# Nanobody substitutions against an Alteromonas DUF98 protein

An isoleucine stands out among the polar and charged residues of one loop in the target, a DUF98 domain-containing protein from Alteromonas. The binder, a 116-residue nanobody, covers this loop and nearby strands. All structures and outcomes here are computed predictions of the interface, not measurements.

Target sequence: MEPYYCKTENEQTLFRKDGFVKGWSIPQRGMEKQLPMEEVPPFLRTLLVTDGTVTKSLEAYFWEPVTVVPIDQGLRKAEYDVPWLKVSSGEDVLTREVKLQGANSHSVYATAFSIIRPKIIPAFFRQRLLRGEIGIGMLIRDSGMESYREVLEIGLERFPSFHYDENSNRIEKIKVLFRTYRIVLGGEAAILITERFPKALFE

Starting nanobody: EVQLVESGGGQVETGGSLRLSCQASGSTGSIYSMAWFRQRPGKEREFVATISMFGSSTTYGSSVKGRFTISRDNAKSTVYLQMNSLKPEDTAVYYCYAIAREPDSWGQGTQVTVSS

Computed backbone of the complex, before any changes:
């Protein structure tokens, strides 16, 4: 059994290949067959590699304001080792889940789930993050800490629908394009983030 | 593959409480969410509650909101459904359901009977 974030530093990543040119493909979780990048909607290909603000990109593409909606946040014990973040099982972590939702359409264009090492975050910013006063982007900009992003994994997976219909006799899974990256702050792996984009909304 | 075993069903009087358990085994790291569904006599199976296995996000069906609470114990790979203020309309077979990277899994079901 492999927990979602239990991969090690020596596991293969697909981020740095010959770019997203014809013939490139990405893993499909739970399947041996890979997904050709030609089958990834073009705008999603851009989102998977961008260092820019995903929210602004979604606003420009869908032409409506996009709201960051908090779903869940809390301090908890890590249930498993998280090697990409150098976290051992039992260590304190801050977890955060948000939706990126169209203000007019109410469509959920993306979700983001984060695992944060609170001891790496200065106490002032940590407290504000816990109170919902700032997001991870603002923490990085305002802390003054040297930072960079490392994309660790990109793929397709079938994930529980963001829109739950209580009248359904099951929970649907939808195809999402995801990327998992970590943010290194001051030389320390500090934040691990998975962003998920429903493929159908971008087609 | 994930296997699910429900327990804690039984008979209880109106207004009473009951706690259902669902223990997961196998490839439990592949589970995104756990849920409870129920099938009342002569009815289609319906949603009761769900909980995310990565955080604590929960969602409830409108007929049980405020009375039922879903929770989890990650160390035991177990999800619970605390059912309070039970009504005869809550009589059903309750099914545990795991939404996973692999094919989804259903438990065998446990009977809950609420007497007048």
């Amino acid at each position: 059994m492999e927990p979602y974030y239990c991969k090690t530093e020596n596991e293969q990543t697909l981020f740095r290949k010959d770019g997203f040119v014809k013939g490139w493909s990405i893993p499909q979780r739970g399947m041996e067959k890979q997904l050709p990048m030609e089958e990834v909607p073009p705008f999603l290909r851009t989102l998977l590699v961008t260092d820019g603000t995903v929210t602004k990109s979604l606003e420009a593409y869908f032409w409506e304001p996009v709201t960051v909606v908090p779903i869940d946040q809390g301090l908890r014990k890590a249930e498993y080792d998280v090697p990409w973040l150098k976290v051992s099982s039992g260590e304190d972590v801050l977890t955060r889940e948000v939706k990126l939702q169209g203000a007019n359409s109410h469509s959920v264009y993306a979700t983001a789930f984060s695992i944060i090492r609170p001891k790496i975050i200065p106490a002032f910013f940590r407290q504000r993050l816990l109170r919902g006063e700032i997001g991870i982007g603002m923490l990085i900009r305002d802390s003054g800490m040297e930072s960079y992003r490392e994309v660790l994994e990109i793929g397709l997976e079938r994930f529980p629908s963001f829109h739950y219909d209580e009248n359904s006799n099951r929970i649907e899974k939808i195809k999402v394009l995801f990327r998992t990256y970590r943010i290194v702050l001051g030389g320390e792996a500090a934040i691990l983030i998975t962003e998920r984009f429903p493929k159908a909304l971008f087609e | 593959e994930v296997q699910l075993v429900e327990s804690g069903g039984g008979q209880v009087e109106t207004g009473g409480s009951l706690r259902l358990s669902c223990q997961a085994s196998g490839s439990t790291g592949s589970i995104y969410s756990m849920a409870w569904f129920r099938q009342r006599p002569g009815k289609e199976r319906e949603f009761v509650a769900t909980i995310s296995m990565f955080g604590s996000s929960t969602t409830y069906g409108s007929s049980v909101k405020g009375r039922f609470t879903i929770s989890r114990d990650n160390a035991k790979s177990t999800v619970y459904l605390q059912m309070n203020s039970l009504k005869p309309e809550d009589t059903a077979v309750y099914y545990c359901y795991a939404i996973a990277r692999e094919p989804d899994s259903w438990g065998q079901g446990t009977q809950v009977t609420v007497s007048s």

Numbering runs sequentially along each chain, without an antibody scheme. Every substitution is in the binder, and each design is made from and compared with the reference, the best design so far. Initially, the binder's Phe37, Tyr97 and Ile99 gather around that isoleucine, the target's Ile171.

## p.Tyr32Asp + p.Gly55Asp

What is the expected effect of p.Tyr32Asp + p.Gly55Asp on binding?

Prediction: Expected to diminish binding greatly. In the reference, Tyr32 of CDR1 hydrogen-bonds to the target's Glu157 and rests against it, Phe159 and Pro160. Gly55 of CDR2 grazes the target's Arg76 and Phe113. With both aspartates, no reliable complex emerges. Trading a ring for a negative charge near Glu157 may be costly, but this design cannot separate the two substitutions.

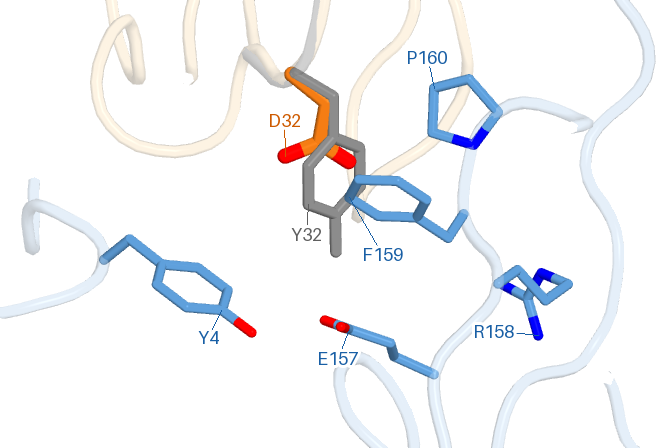
p.Tyr32Asp laid onto the reference pose near target Glu157, Phe159 and Pro160, with the old side chain gray, the new one orange and target residues blue. Dashes in these pictures mark polar contacts in a single prediction; the text counts only contacts that most of the models share.

## p.Thr50Phe

Does p.Thr50Phe help or hurt?

Prediction: Hurts, by a wide margin. Thr50 of CDR2 only brushes the target's Ile171. Phenylalanine could in principle add hydrophobic contact, yet the design has no dependable binding geometry, suggesting that the ring does not fit.

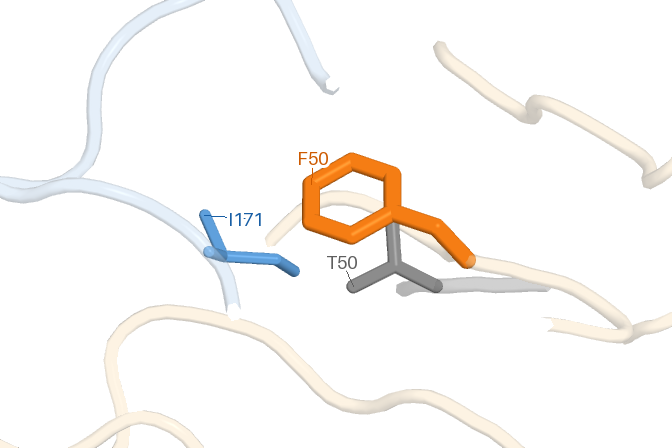
p.Thr50Phe beside target Ile171.

## p.Phe54Tyr

Does p.Phe54Tyr leave the nanobody binding better or worse than the reference?

Prediction: Neither; binding looks about equal. Phe54 of CDR2 lies against the target's aromatic Tyr4, Tyr5 and Phe113. Tyrosine keeps Tyr5 and Phe113 but lets go of Tyr4. Either ring seems to serve, and the starting design remains the reference.

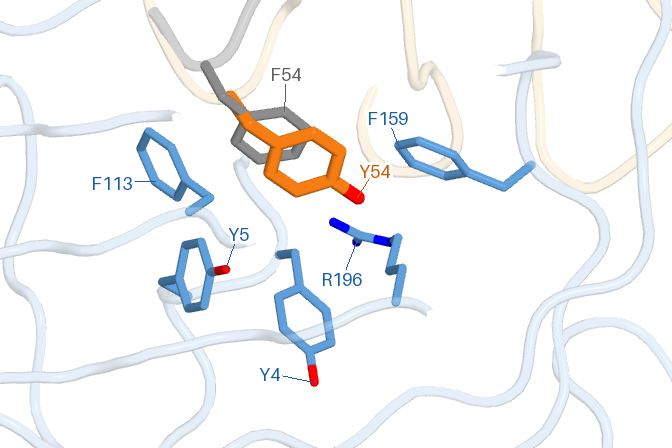
p.Phe54Tyr among target Tyr4, Tyr5 and Phe113.

## p.Ser52Arg + p.Ile99Val

Where does p.Ser52Arg + p.Ile99Val belong: stronger binder, weaker binder or no change?

Prediction: Stronger binder. Ser52 of CDR2 has no lasting contact, whereas the longer, positive arginine forms a salt bridge with the target's Glu97 and leans on Phe159. In CDR3, Val99 touches the same target residues as isoleucine: Pro160, Ile171 and Lys173. The arginine's contacts are a plausible explanation, though neither substitution is tested alone. Both enter the reference.

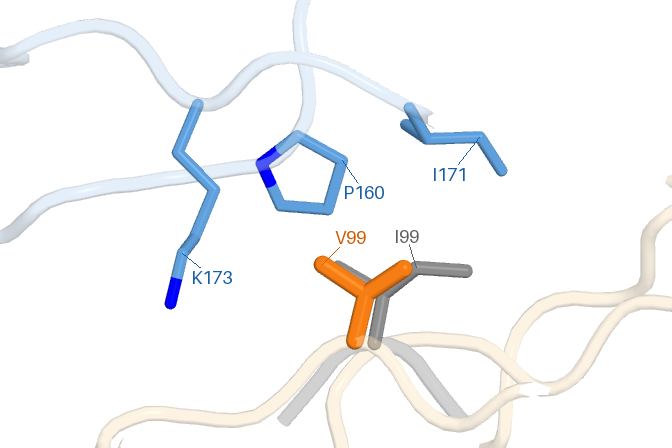
p.Ile99Val against target Pro160, Ile171 and Lys173.

## p.Arg101Leu

Does p.Arg101Leu reduce affinity for the target?

Prediction: No, affinity seems steady. Arg101 of CDR3 sits against the target's Arg29 and Gly30, bringing positive charges together. Leucine keeps that contact and removes the charge, so the repulsion may cost little. The reference keeps arginine.

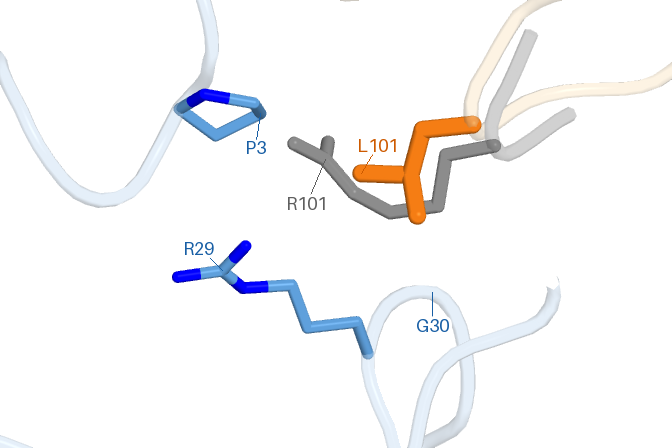
p.Arg101Leu near target Pro3, Arg29 and Gly30.

## p.Asp104Tyr

How is p.Asp104Tyr expected to affect binding?

Prediction: Expected to diminish binding sharply. Asp104 of CDR3 forms a salt bridge with the target's Lys173. Tyrosine instead lies against the target's Arg170 and Lys173 and hydrogen-bonds to the Ile171 backbone, while the binder's Phe54 picks up target Pro3 and Tyr80. These additions apparently cannot replace the charge pairing.

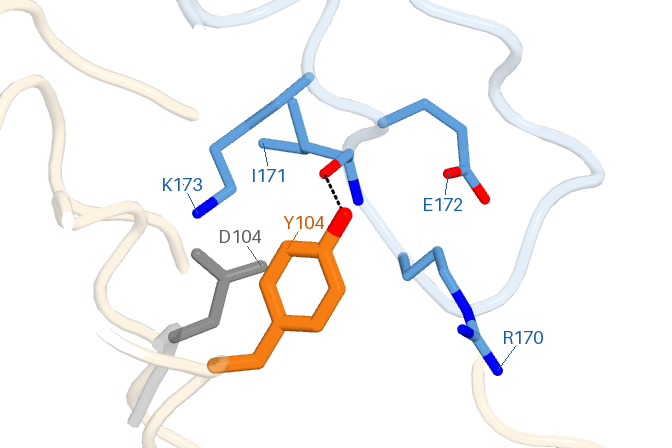
p.Asp104Tyr beside target Arg170, Ile171 and Lys173.

## p.Arg52Tyr

Is p.Arg52Tyr a help or a hindrance?

Prediction: A hindrance. Arg52 pairs with the target's Glu97 and rests on Phe159, but tyrosine merely skims the target's Ser161. The binder's Ser56 also loses its hydrogen bond to target Arg76. Size alone seems insufficient at position 52, where arginine offers flexible reach and a complementary charge.

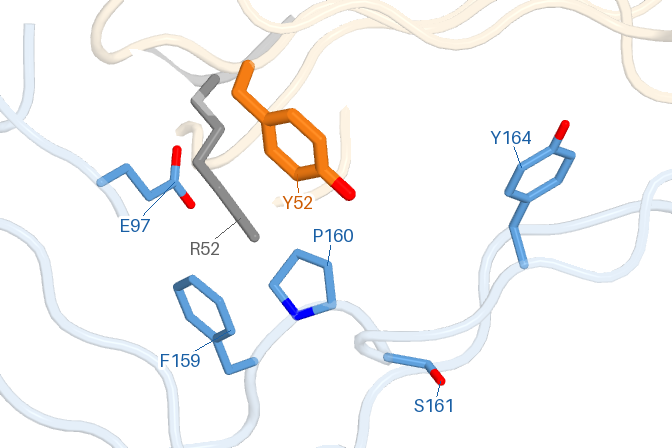
p.Arg52Tyr near target Glu97, Phe159 and Ser161.

## p.Tyr32Asp

With p.Tyr32Asp alone, is binding better or worse than the reference's?

Prediction: Far worse. Tyrosine's contacts with the target's Glu157, Phe159 and Pro160 give way to a salt bridge between aspartate and target Arg196, and the nanobody shifts. The binder's Phe54 and Arg101 find new partners, but its Arg52 leaves target Phe159 and approaches the like-charged Arg196. Binder Phe47 loses target Glu166, and binder Tyr97 loses its bond to the target's Ile171 backbone. Tyr32 therefore appears to hold the whole arrangement in register.

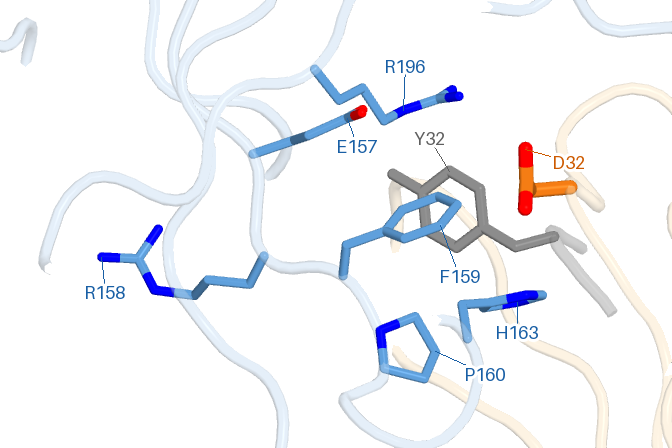
p.Tyr32Asp with target Glu157, Phe159, Pro160 and Arg196.

## p.Ser56Gly

Does p.Ser56Gly make a stronger binder, a weaker binder or no change?

Prediction: Stronger binder. Ser56 of CDR2 hydrogen-bonds through its side chain to the target's Asp72 and Arg76, and through its backbone to Asp72. Glycine keeps only the backbone bond. Elsewhere, the binder's Phe54 gains target Pro3, and its Arg72 nears the like-charged target Arg76. The contacts do not readily explain the gain; glycine's backbone freedom may let the loop settle. Gly56 is carried forward.

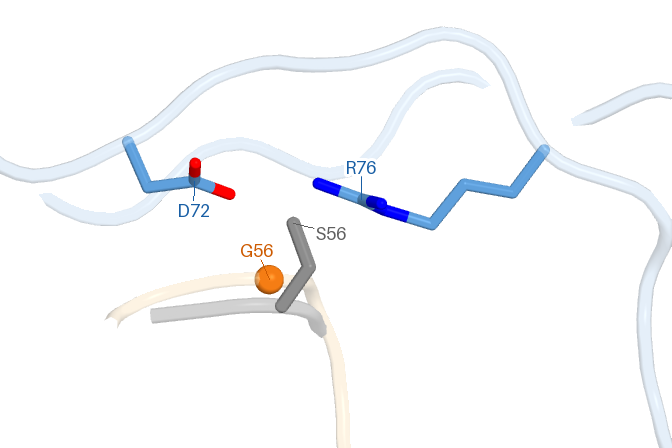
p.Ser56Gly beside target Asp72 and Arg76.

## p.Thr50Ile

Does p.Thr50Ile lower affinity?

Prediction: Yes, affinity seems to decrease. Thr50 now rests against the target's Tyr164, and isoleucine touches both Tyr164 and Ile171. However, the binder's Phe54 loses target Pro3 and its Asp104 loses a salt bridge to target Arg170, although binder Arg72 does move away from target Arg76. Together with the phenylalanine result, this suggests little spare room at position 50.

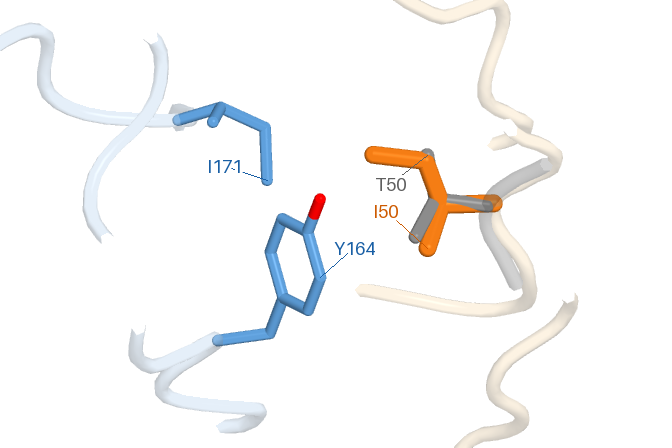
p.Thr50Ile with target Tyr164 and Ile171.

## p.Arg101Glu

What effect should p.Arg101Glu have on binding?

Prediction: Expected to have essentially no effect. Glutamate removes the like-charge pairing with the target's Arg29 and still lies against it, but forms no salt bridge. The binder's Tyr32 and Phe54 gain packing on target Glu157 and Tyr5 respectively, while its Asp104 loses target Arg170. Even charge reversal seems to matter little here, and the reference stands.

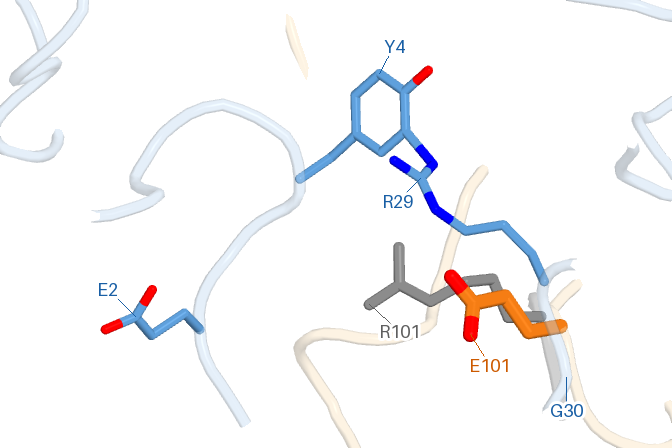
p.Arg101Glu near target Glu2, Tyr4, Arg29 and Gly30.

## p.Met34Ile

Does p.Met34Ile help binding or hurt it?

Prediction: Neither. At this CDR1 position, neither methionine nor isoleucine makes sustained contact with the target; such a side chain usually faces the nanobody's core. The salt bridge from binder Asp104 to target Arg170 disappears again, so it seems dispensable. Met34 stays.

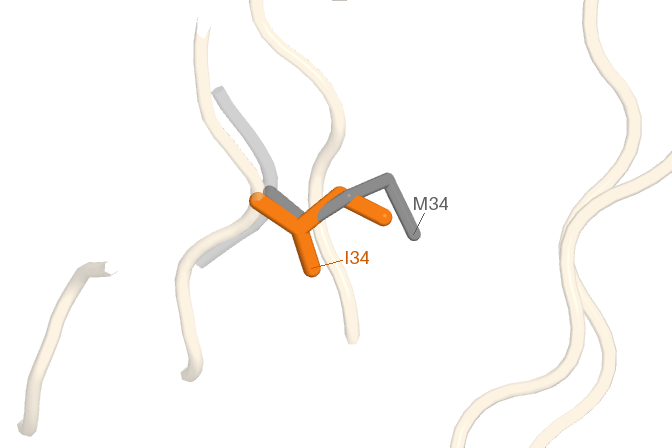
p.Met34Ile, with no target residue close enough to be drawn.

## p.Arg101Gln

Is binding better or worse than the reference's after p.Arg101Gln?

Prediction: Neither; the two look about equal. Arginine lies against the target's Arg29, whereas neutral glutamine touches both Arg29 and Arg158 and hydrogen-bonds to their backbones. The binder's Phe54 also gains target Tyr5. The new bonds may simply replace bonds to water at a tolerant position. Arg101 is retained.

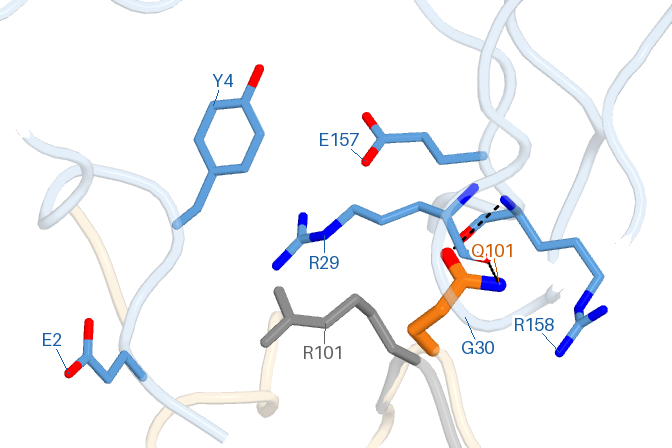
p.Arg101Gln near target Arg29, Gly30 and Arg158.

## p.Ser57Ala

Which bin fits p.Ser57Ala: stronger binder, weaker binder or no change?

Prediction: Stronger binder. Ser57 of CDR2 makes only glancing contact with the target's Ile71, Asp72 and Glu97. Alanine settles against Asp72, and the binder's Phe54 gains target Tyr5. Removing a hydroxyl that has no bonding partner on the target may make this spot easier to bury. Ala57 joins the reference.

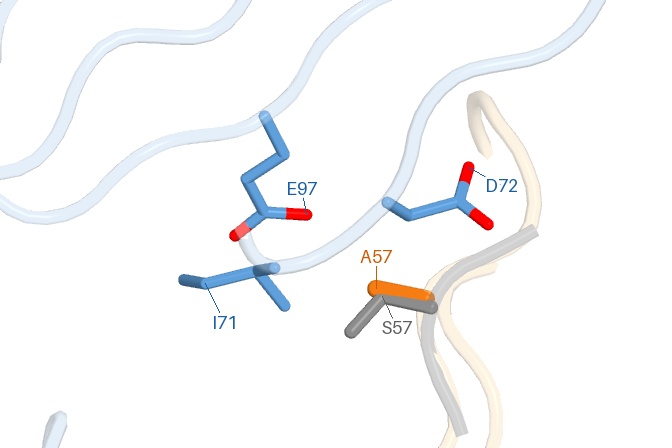
p.Ser57Ala beside target Ile71, Asp72 and Glu97.

## p.Phe54Tyr with Gly56 and Ala57 in place

Does p.Phe54Tyr reduce affinity in this altered CDR2?

Prediction: No, affinity seems steady. Phe54 now nestles against the target's Pro3, Tyr5 and Phe113. Tyrosine keeps these, adds target Tyr80 and hydrogen-bonds to the backbone of target Tyr4. As before, the shared ring appears to do the work, and phenylalanine stays.

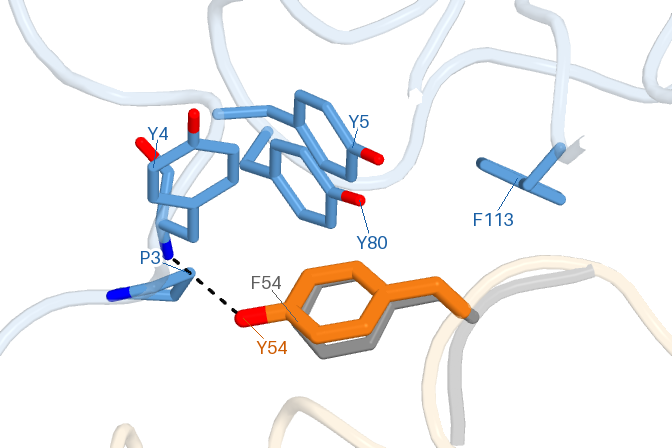
p.Phe54Tyr among target Pro3, Tyr4, Tyr5, Tyr80 and Phe113.

## p.Ala35Leu

What is p.Ala35Leu expected to do to binding?

Prediction: Expected to diminish binding greatly. Ala35 of CDR1 is just within reach of the target's Ile171. With leucine, no trustworthy complex forms, so there are no new contacts to read. The larger side chain probably crowds the space that receives Ile171.

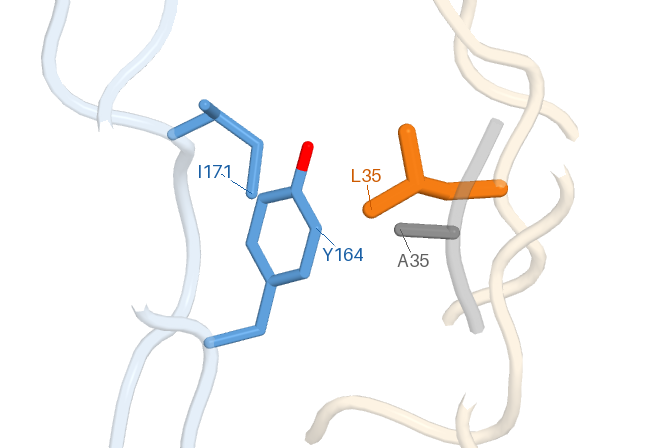
p.Ala35Leu near target Tyr164 and Ile171.

## p.Ser33Arg

Will p.Ser33Arg help or hurt?

Prediction: Hurts, and badly. Ser33 of CDR1 lightly touches the target's Pro160 and Tyr164. With arginine, the nanobody finds no convincing placement. A long, charged side chain may be hard to accommodate against these rings.

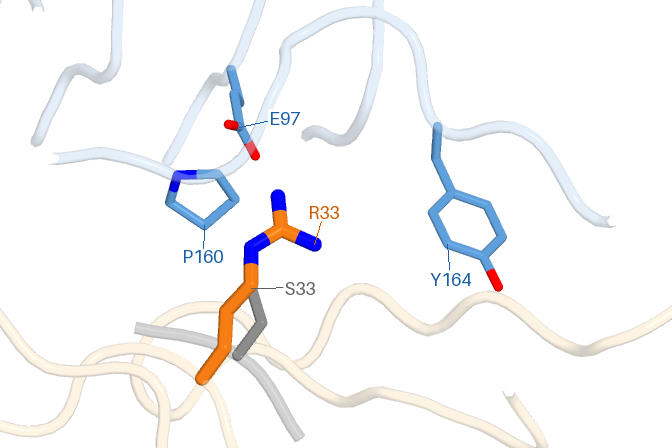
p.Ser33Arg near target Glu97, Pro160 and Tyr164.

## The best design

The best design carries p.Ser52Arg + p.Ser56Gly + p.Ser57Ala + p.Ile99Val. Its interface is modelled with confidence, and it is predicted to bind far better than the starting nanobody.

Final nanobody: EVQLVESGGGQVETGGSLRLSCQASGSTGSIYSMAWFRQRPGKEREFVATIRMFGGATTYGSSVKGRFTISRDNAKSTVYLQMNSLKPEDTAVYYCYAVAREPDSWGQGTQVTVSS

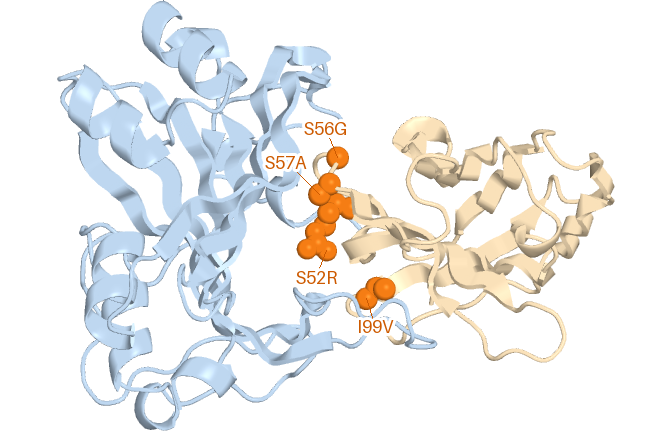
The final complex, with the target pale blue, the binder pale orange and side chains that differ from the start as orange spheres.

## What does this target want from a binder?

The predictions favor a close hydrophobic fit around the target's Ile171, supplied by the binder's Phe37, Tyr97 and Val99. They favor tyrosine at binder position 32, facing target Glu157, Phe159 and Pro160, and either phenylalanine or tyrosine at 54, against target Pro3, Tyr5 and Phe113.

Among charges, they favor the binder's Arg52 opposite target Glu97 and its Asp104 opposite target Lys173. Near the target's Asp72, glycine at binder position 56 and alanine at 57 are preferred to serine. The binder's framework also contributes, with Phe47 and Ser62 on target Glu166 and Arg72 and Asn74 on target Glu79, though these positions are untested.

The predictions argue against bulk at binder positions 33, 35 and 50, aspartate at 32, and tyrosine at 52 or 104. Position 101 accepts varied chemistry without benefit. Extra contacts alone are a poor guide, since the modelled interface rewards small residues where space looks tight and charges that reach a suitable partner.